# Designing an antibody Fv against a basic surface of an Okeania DNA-binding protein

A surface rich in lysine and arginine poses a double problem: these side chains end in charges that are costly to remove from water, yet their stems are largely nonpolar. At the site studied here, on a DNA-binding protein (possibly a single domain) from an unclassified Okeania, they lay beside aromatic and aliphatic residues. All structures and binding effects were computed, and none was measured.

Target sequence: MSRISKIQTKGKIDRQVYLKGTVESKAPFLETGAYELTDDTGSIWIFTKAELPEVGTEITIKGRISYQSIVVPELGNQDVGDFYVEEIERVEVENQNQEENEQQ

Starting Fv: VH: EVQLVESGGGLVQPGGSLRLSCAASGFTDNDGWMHWVRQAPGKGLEWLGEIYPLIGRTDYADSVKGRFTISADTSKNTAYLQMNSLRAEDTAVYYCAREEQIGEFYTLYYWGQGTLVTVSS VL: DIQMTQSPSSLSASVGDRVTITCRASQDIYDELAWYQQKPGKAPKLLIYSADRLESGVPSRFSGSGSGTDFTLTISSLQPEDFATYYCQQDFGTPYTFGQGTKVEIK

Structure prediction before any mutation:
């Protein structure tokens, strides 16, 4: 299991990692989506073609480290990009923090 | 077989500039974070900054941010430390180090022998 | 920034002694701590990574322990080649920071 903060600071592009954490947010796209996975050390975006997990779910995934460059000309062409993870496999979904939504 | 060799150290006056090189050889993969660490005479180790040469991402210690720039040339397997606006307190032995991944852990595994920079009138 | 405080700054010991060096982090760094040995005129040499994992080729008299904020390097029976300066270093996050060092001298 890799710590999320290490990927954010020391990620090596195309390395495969296992991550465990809790889903904090999600962003659906057309045929894909992303969710934010959080552990005790940090948070990182996971891009996936699978169904987005519910917020609050604890999951373990296998993913590939990638990097999105974001060059800002106003900052002297500094790269303010970030590492993210492309989900390869949803290994396990444990400790379901699922309560059914109550009727209003 | 694997080796890191720093070069470019020497005597320079305050306010001057100097460029250090760290040549890597014998590595089977060149997918490693490169770091600069210095040690003033009789003092401890101070981390200065890092680069991931494949994408050029860098980070710096506050003590040198804005004066020092780390770069790399992947075709030469060489990292550089450009030091500007040098001060007497920059006098130190400068090491380069390559961070290695051991299982799930990262550590400054390979170190060069260091190169001395003396900043003096 | 994460501050690393080593204790003691120096110690005198005899061959055969048990030596203990401690390192404290200013925040939780989990197990992300390395120990280095440095002899005069030489680069640091990795001894311990991930708080308690012995690097290949390092003698078994060296051991590391701790997690969170408190860490210990132990030399179970000091040998002549162990007289050196020892540094802890957190690799939890940048800037990486070192302890100020512990010089182990012959008594």
């Amino acid at each position: 299991m890799s710590r999320i903060s290490k990927i954010q600071t020391k990620g090596k592009i195309d390395r495969q990692v296992y991550l465990k954490g809790t889903v904090e947010s999600k962003a659906p796209f057309l045929e894909t989506g992303a969710y934010e996975l959080t552990d005790d050390t940090g948070s990182i975006w996971i891009f996936t073609k699978a169904e987005l997990p519910e917020v609050g779910t604890e999951i373990t995934i296998k993913g590939r480290i990638s990097y999105q460059s974001i060059v800002v000309p106003e900052l002297g062409n500094q790269d303010v990009g970030d590492f993210y993870v492309e989900e390869i496999e949803r290994v396990e979904v444990e400790n379901q923090n699922q309560e059914e939504n109550e009727q209003q | 077989e694997v080796q890191l060799v720093e070069s470019g150290g020497g005597l320079v006056q305050p306010g001057g500039s100097l460029r250090l090189s760290c040549a890597a050889s014998g590595f089977t993969d060149n997918d490693g974070w490169m770091h600069w660490v210095r040690q003033a005479p009789g003092k401890g180790l101070e981390w200065l900054g890092e680069i991931y040469p494949l994408i050029g991402r860098t980070d710096y210690a506050d003590s040198v941010k804005g004066r020092f720039t780390i770069s790399a040339d992947t075709s030469k397997n060489t990292a550089y430390l450009q030091m500007n606006s040098l001060r007497a307190e920059d006098t130190a032995v400068y090491y380069c180090a390559r961070e290695e991944q051991i299982g799930e852990f990262y550590t400054l595994y390979y170190w060069g022998q260091g190169t001395l920079v003396t900043v003096s009138s | 920034d994460i501050q690393m405080t080593q204790s003691p700054s120096s110690l005198s010991a005899s061959v055969g002694d048990r030596v203990t060096i401690t390192c404290r982090a200013s925040q939780d760094i989990y197990d992300e701590l390395a120990w280095y040995q440095q002899k005069p005129g030489k680069a640091p040499k990795l001894l311990i990574y991930s708080a308690d994992r012995l690097e290949s080729g390092v003698p078994s008299r060296f051991s590391g322990s701790g997690s969170g904020t408190d860490f210990t390097l132990t030399i179970s029976s000091l040998q002549p080649e162990d007289f050196a300066t020892y540094y802890c270093q957190q690799d939890f996050g940048t800037p990486y920071t070192f302890g100020q060092g512990t010089k182990v001298e012959i008594k």

The prefixes H: and L: mark the binder's heavy and light chains, and unprefixed residues belong to the target. Numbering is sequential along each chain. Each mutant was compared with its parent, the best design up to that point.

## 1. Positions H:57 and H:99

H:Arg57 to Leu was combined with H:Glu99 to Tyr. The arginine had hydrogen-bonded to the Gln8 backbone and rested against Tyr67 and Phe83, while the glutamate formed a salt bridge with Lys10. Predicted affinity fell. The mutant could not be placed reliably, so the loss of polar contacts was only a possible cause.

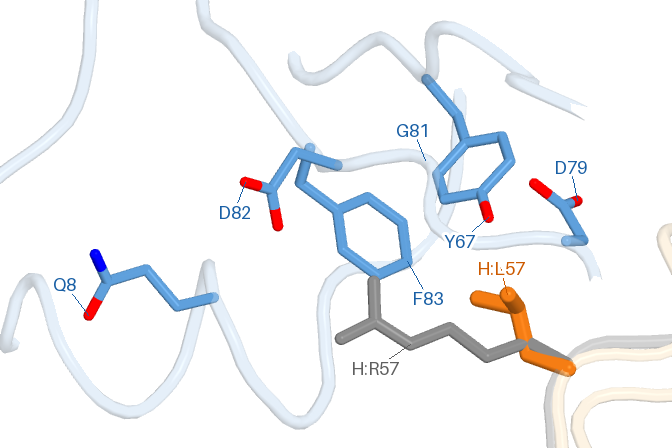
H:Arg57 to Leu is overlaid on the parent's pose near Gln8, Tyr67 and Phe83, with the old side chain gray, the new one orange and target residues blue. Only one of the repeated predictions is pictured each time, with dashes for its possible hydrogen bonds; the text goes by what most predictions agree on, which may be fewer bonds.

## 2. Positions H:52 and L:91

H:Tyr52 to His accompanied L:Asp91 to Pro. The tyrosine had touched Lys12 and hydrogen-bonded to the Ile13 backbone, and the aspartate's backbone had bonded to Lys6. The pair was predicted to be deleterious. No dependable pose emerged, though histidine's shorter reach or proline's constrained backbone might have been responsible.

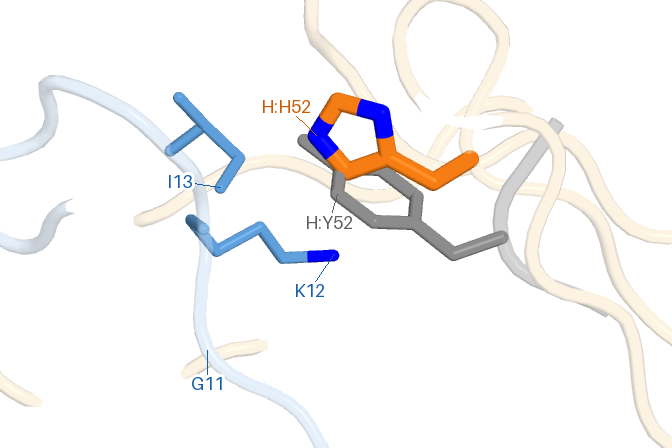
H:Tyr52 to His is shown beside Gly11, Lys12 and Ile13.

## 3. Positions H:52 and H:57

H:Tyr52 to Asn and H:Arg57 to Gly shortened residues that together had contacted Gln8, Lys12, Ile13, Tyr67 and Phe83. This mutant was predicted to bind worse. Its placement was uncertain, but CDR-H2 had plausibly lost too much contact surface.

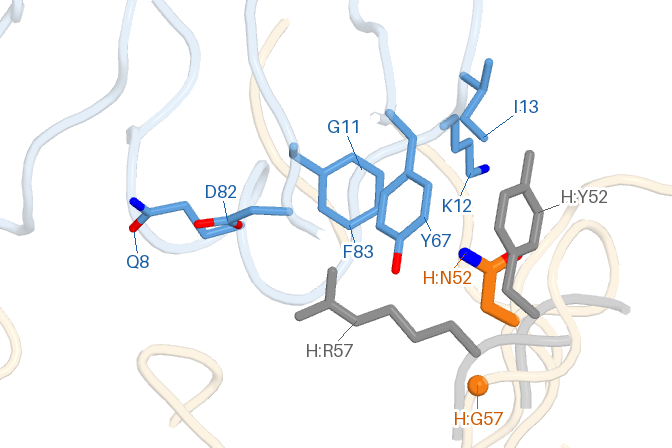
H:Tyr52 to Asn and H:Arg57 to Gly appear with Gln8, Lys12, Ile13, Tyr67 and Phe83.

## 4. Positions H:104 and L:94

H:Glu104 to Gln was paired with L:Thr94 to Asn. The glutamate had touched Met1 and bonded to the Ser2 backbone; the threonine had no lasting contact. Predicted affinity rose, and the mutant became the parent.

H:Gln104 hydrogen-bonded to Ser2 and the Tyr18 backbone and lay against Tyr18, while L:Asn94 bonded to Lys10. Salt bridges formed between H:Asp29 and Arg15 and between L:Asp91 and Lys6, although H:Glu99 lost its bridge. Either amide, able to both donate and accept hydrogen bonds, could have supplied the gain.

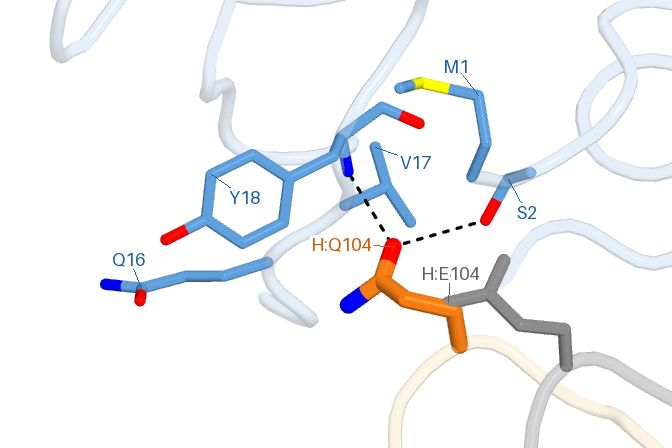
H:Glu104 to Gln is shown with Met1, Ser2 and Tyr18.

## 5. Positions H:31 and H:101

H:Asp31 to Asn and H:Gln101 to Phe altered neighbors of Arg15, the former salt-bridged to it and the latter resting against it. The edits were predicted to be beneficial and were carried forward.

H:Asn31 engaged Lys12 and hydrogen-bonded to the Ile13 backbone, H:Phe101 lay against Arg15 and Val17, and H:Glu99 regained its bridge to Lys10. Backbone bonding and aromatic packing together apparently outweighed the lost charge pairing.

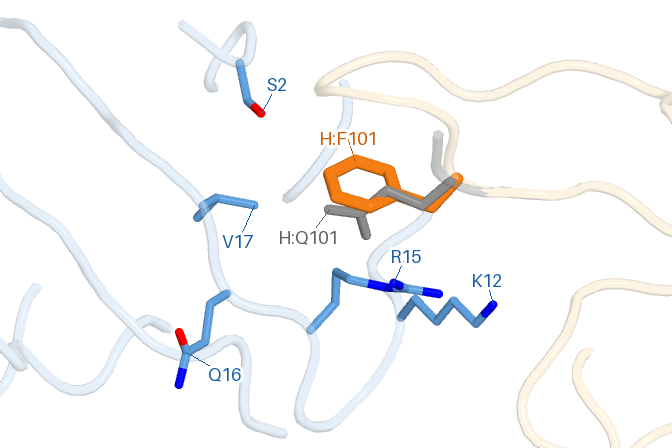
H:Gln101 to Phe is shown near Lys12, Arg15 and Val17.

## 6. Position H:99

H:Glu99 to Leu replaced the CDR-H3 salt-bridge partner of Lys10. Predicted affinity was higher, making this the new parent. Leucine packed against Lys10, and H:Leu54 gained contact with Ile13. Because H:Glu50 already paired with the lysine's charge, covering its stem was probably worth more than burying another acid.

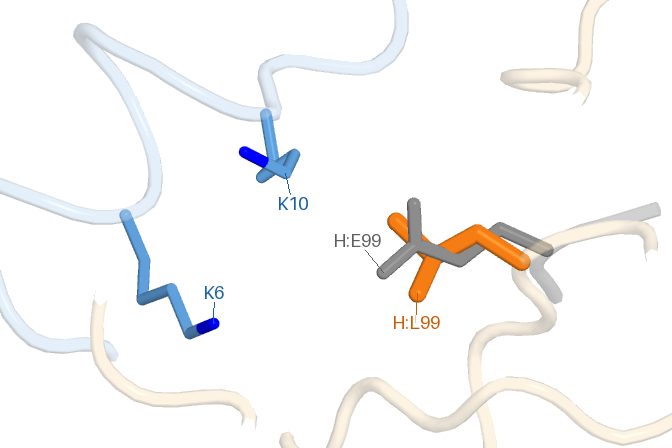
H:Glu99 to Leu appears beside Lys6 and Lys10.

## 7. Positions H:29 and H:55

H:Asp29 to Gly came with H:Ile55 to Met. The aspartate had only grazed Lys12, whereas the isoleucine rested on Tyr67. Predicted affinity fell sharply. Glycine made no persistent contact, methionine reached Tyr67 and Phe83, and H:Leu54 left Ile13. These changes did not readily explain so large a loss.

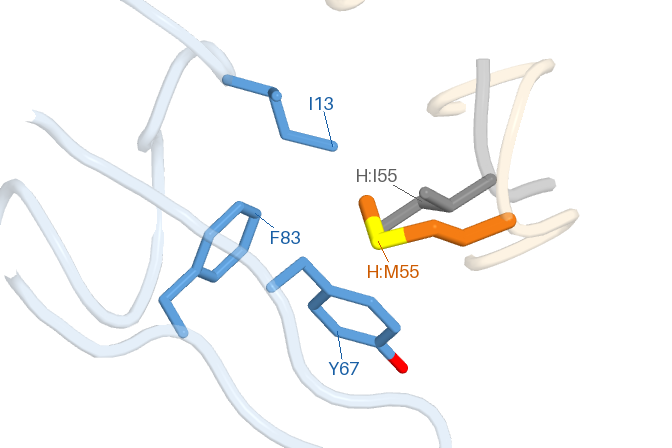
H:Ile55 to Met is shown with Ile13, Tyr67 and Phe83.

## 8. Position H:57

H:Arg57 to Ser shortened a residue that now hydrogen-bonded to the Gly81 backbone. The mutant was predicted to bind far worse. It had no reliable pose, but this isolated edit suggested that arginine's reach or charge mattered, in keeping with the leucine and glycine mutants.

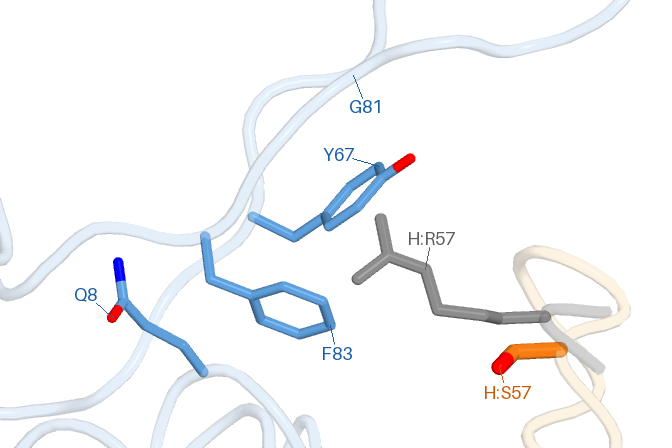
H:Arg57 to Ser is shown near Tyr67, Gly81 and Phe83.

## 9. Positions H:106 and H:109

H:Tyr106 to Phe was combined with H:Tyr109 to Leu. The first ring had lain against Lys6 and Lys10, and the second had no stable contact. The pair was predicted to be neutral, and the parent was retained. Phenylalanine kept the same packing, implying that the hydroxyl added little, while leucine remained disengaged.

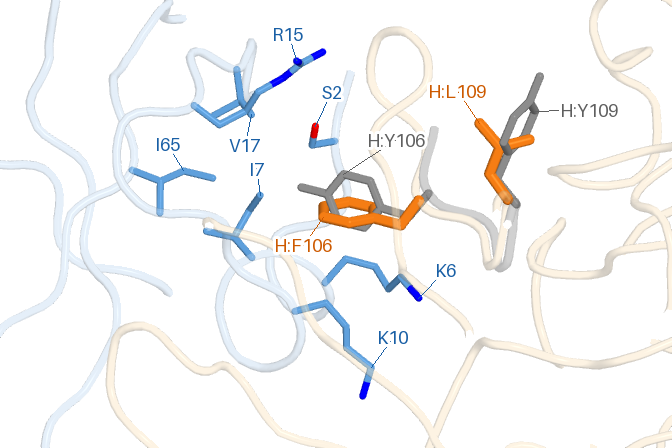
H:Tyr106 to Phe and H:Tyr109 to Leu appear with Lys6, Lys10 and Arg15.

## 10. Positions H:55 and H:104

H:Ile55 to Gln accompanied H:Gln104 to Phe. The isoleucine had contacted Tyr67, and the glutamine had bonded to Ser2 and the Tyr18 backbone. Predicted affinity was much lower. H:Gln55 touched Ile13 and Tyr67, H:Phe104 touched Met1 and Tyr18, and H:Gly103 lost its bond to Arg15. Forfeited hydrogen bonds, or an amide placed against a nonpolar patch, may have been to blame.

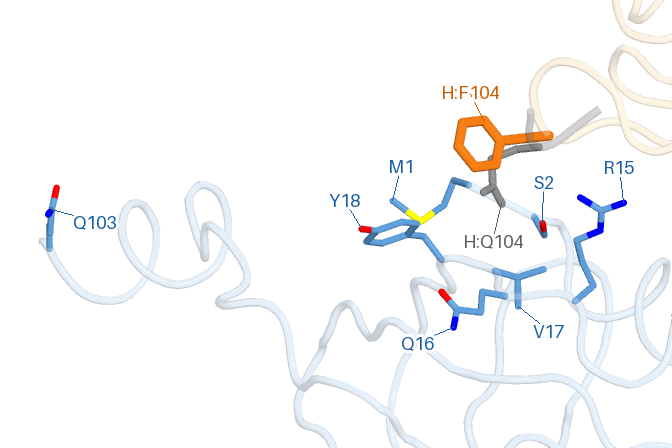
H:Gln104 to Phe is shown with Met1, Ser2, Arg15 and Tyr18.

## 11. Position H:54

H:Leu54 to Met changed a CDR-H2 residue resting on Ile13. Predicted affinity was essentially unchanged, and leucine was kept. Methionine made the same contact, suggesting that either nonpolar side chain sufficed.

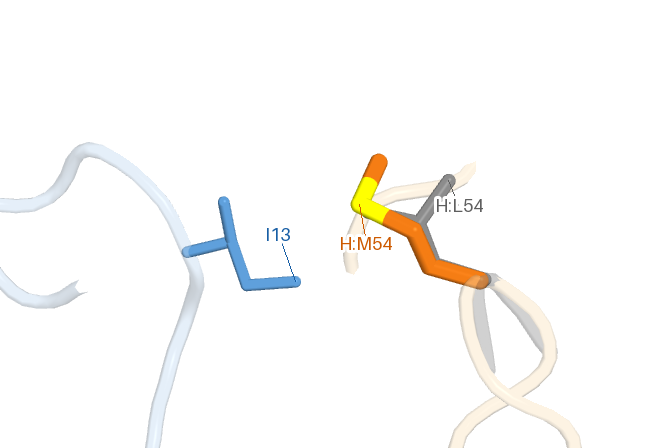
H:Leu54 to Met appears beside Ile13.

## 12. Positions H:99 and H:103

H:Leu99 to Tyr was paired with H:Gly103 to Asp. The leucine had covered Lys10, and the glycine backbone had bonded to Arg15. The mutant was predicted to bind worse. Neither new residue held a contact, and H:Glu50 lost its bridge to Lys10. Tyrosine may have been too bulky here, as possibly in mutant 1, or aspartate may have distorted the loop.

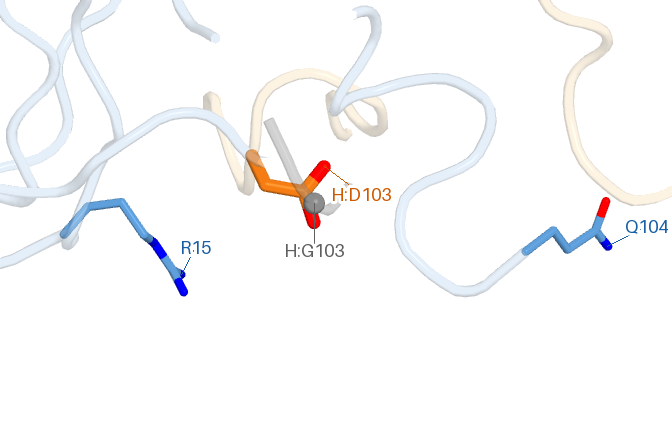
H:Gly103 to Asp is shown with the target's Arg15 and Gln104.

## 13. Position H:52

H:Tyr52 to Glu replaced a residue that had bonded to the Ile13 backbone and packed against Ile13 and Phe83. Predicted affinity fell. Glutamate found no lasting partner despite the basic surroundings. Together with the histidine and asparagine mutants, this pointed to a need for tyrosine's size and reach.

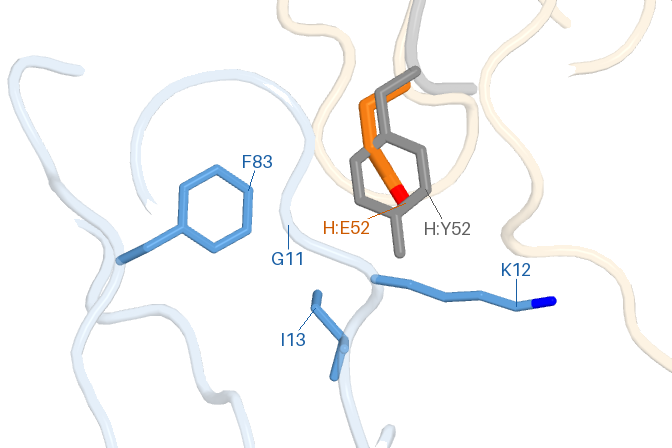
H:Tyr52 to Glu is shown near Lys12, Ile13 and Phe83.

## 14. Positions H:32 and L:93

H:Gly32 to Ala and L:Gly93 to Lys replaced glycines in CDR-H1 and CDR-L3 that lacked stable target contacts. The mutant was predicted to bind better and became the parent. Neither new residue engaged the target, but a close approach between the like charges of H:Arg98 and Lys12 disappeared. Reduced repulsion or stiffer loops might have accounted for the gain.

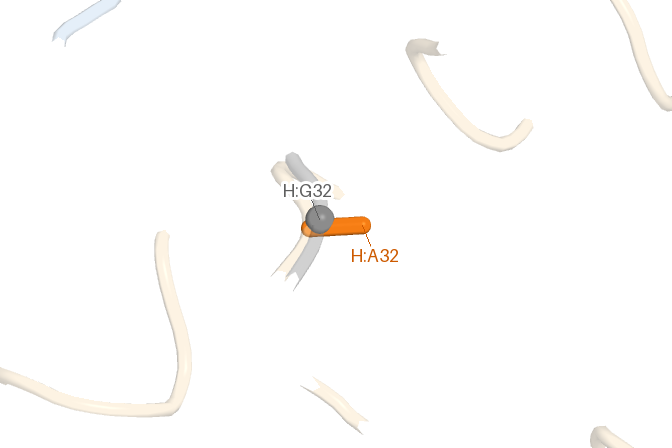
H:Gly32 to Ala is shown with no target residue near enough to draw.

## 15. Positions H:31 and L:91

H:Asn31 to His came with L:Asp91 to Tyr. The asparagine had touched Lys12 and bonded to the Ile13 backbone, while the aspartate held Lys6 through a salt bridge and a backbone hydrogen bond. The edits were predicted to be deleterious. Each ring merely brushed its lysine, and H:Arg98 again approached Lys12, so the loss probably reflected weakened polar interactions at either site.

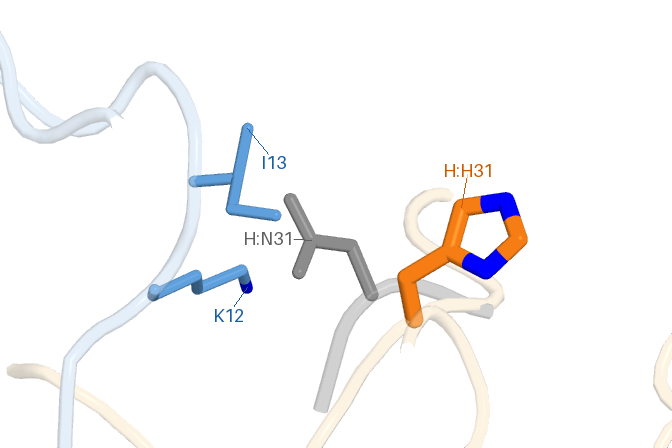
H:Asn31 to His appears beside Lys12 and Ile13.

## 16. Positions H:106 and H:109

H:Tyr106 to Phe and H:Tyr109 to Leu recurred on the newer parent, where only the former tyrosine touched the target, at Lys6 and Lys10. Predicted affinity stayed about level, and the edits were not adopted. The packing persisted, again suggesting that the ring mattered more than its hydroxyl.

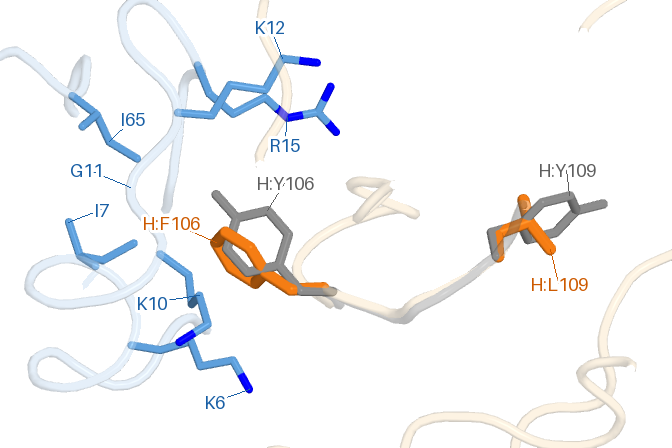
H:Tyr106 to Phe and H:Tyr109 to Leu are shown with Lys6, Lys10 and Lys12.

## The final design and the preferences of the site

Mutant 14 was the best overall, with a confidently modelled interface and far higher predicted affinity than the starting Fv. It carried H:Asp31 to Asn, H:Gly32 to Ala, H:Glu99 to Leu, H:Gln101 to Phe, H:Glu104 to Gln, L:Gly93 to Lys and L:Thr94 to Asn.

Final sequence: VH: EVQLVESGGGLVQPGGSLRLSCAASGFTDNNAWMHWVRQAPGKGLEWLGEIYPLIGRTDYADSVKGRFTISADTSKNTAYLQMNSLRAEDTAVYYCARLEFIGQFYTLYYWGQGTLVTVSS VL: DIQMTQSPSSLSASVGDRVTITCRASQDIYDELAWYQQKPGKAPKLLIYSADRLESGVPSRFSGSGSGTDFTLTISSLQPEDFATYYCQQDFKNPYTFGQGTKVEIK

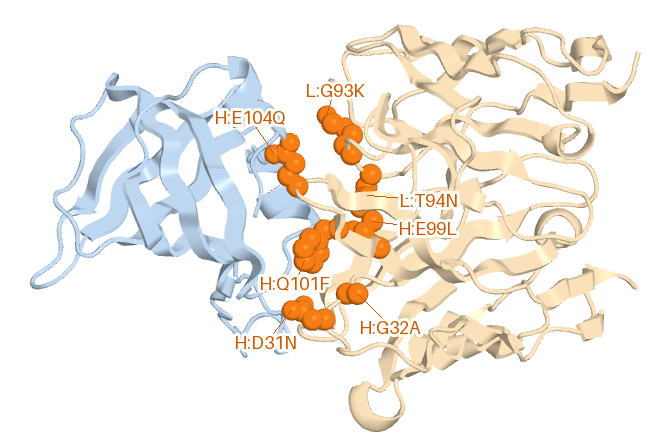
The final complex is shown with the target pale blue, the binder pale orange and side chains differing from the start as orange spheres.

The predictions favored pairing the target's charges while also covering their stems. Acids at H:50, L:31, L:32 and L:91 met Lys10, Arg3 and Lys6, while leucine at H:99 and aromatic rings at H:33, H:101, H:106 and L:96 packed against the basic side chains, although several of these positions were never varied. Near Ile13, Tyr67 and Phe83, the preferred residues were tyrosine at H:52, leucine or methionine at H:54 and, especially, arginine at H:57.

Evidence from paired edits also favored amides at H:31, H:104 and L:94, isoleucine at H:55, glycine at H:103, and alanine at H:32 with lysine at L:93. The predictions argued against shortening H:Tyr52 or H:Arg57 and, less certainly, against rings at H:31, H:99, H:104 or L:91. Basic as the surface was, they gave no support to adding acids indiscriminately.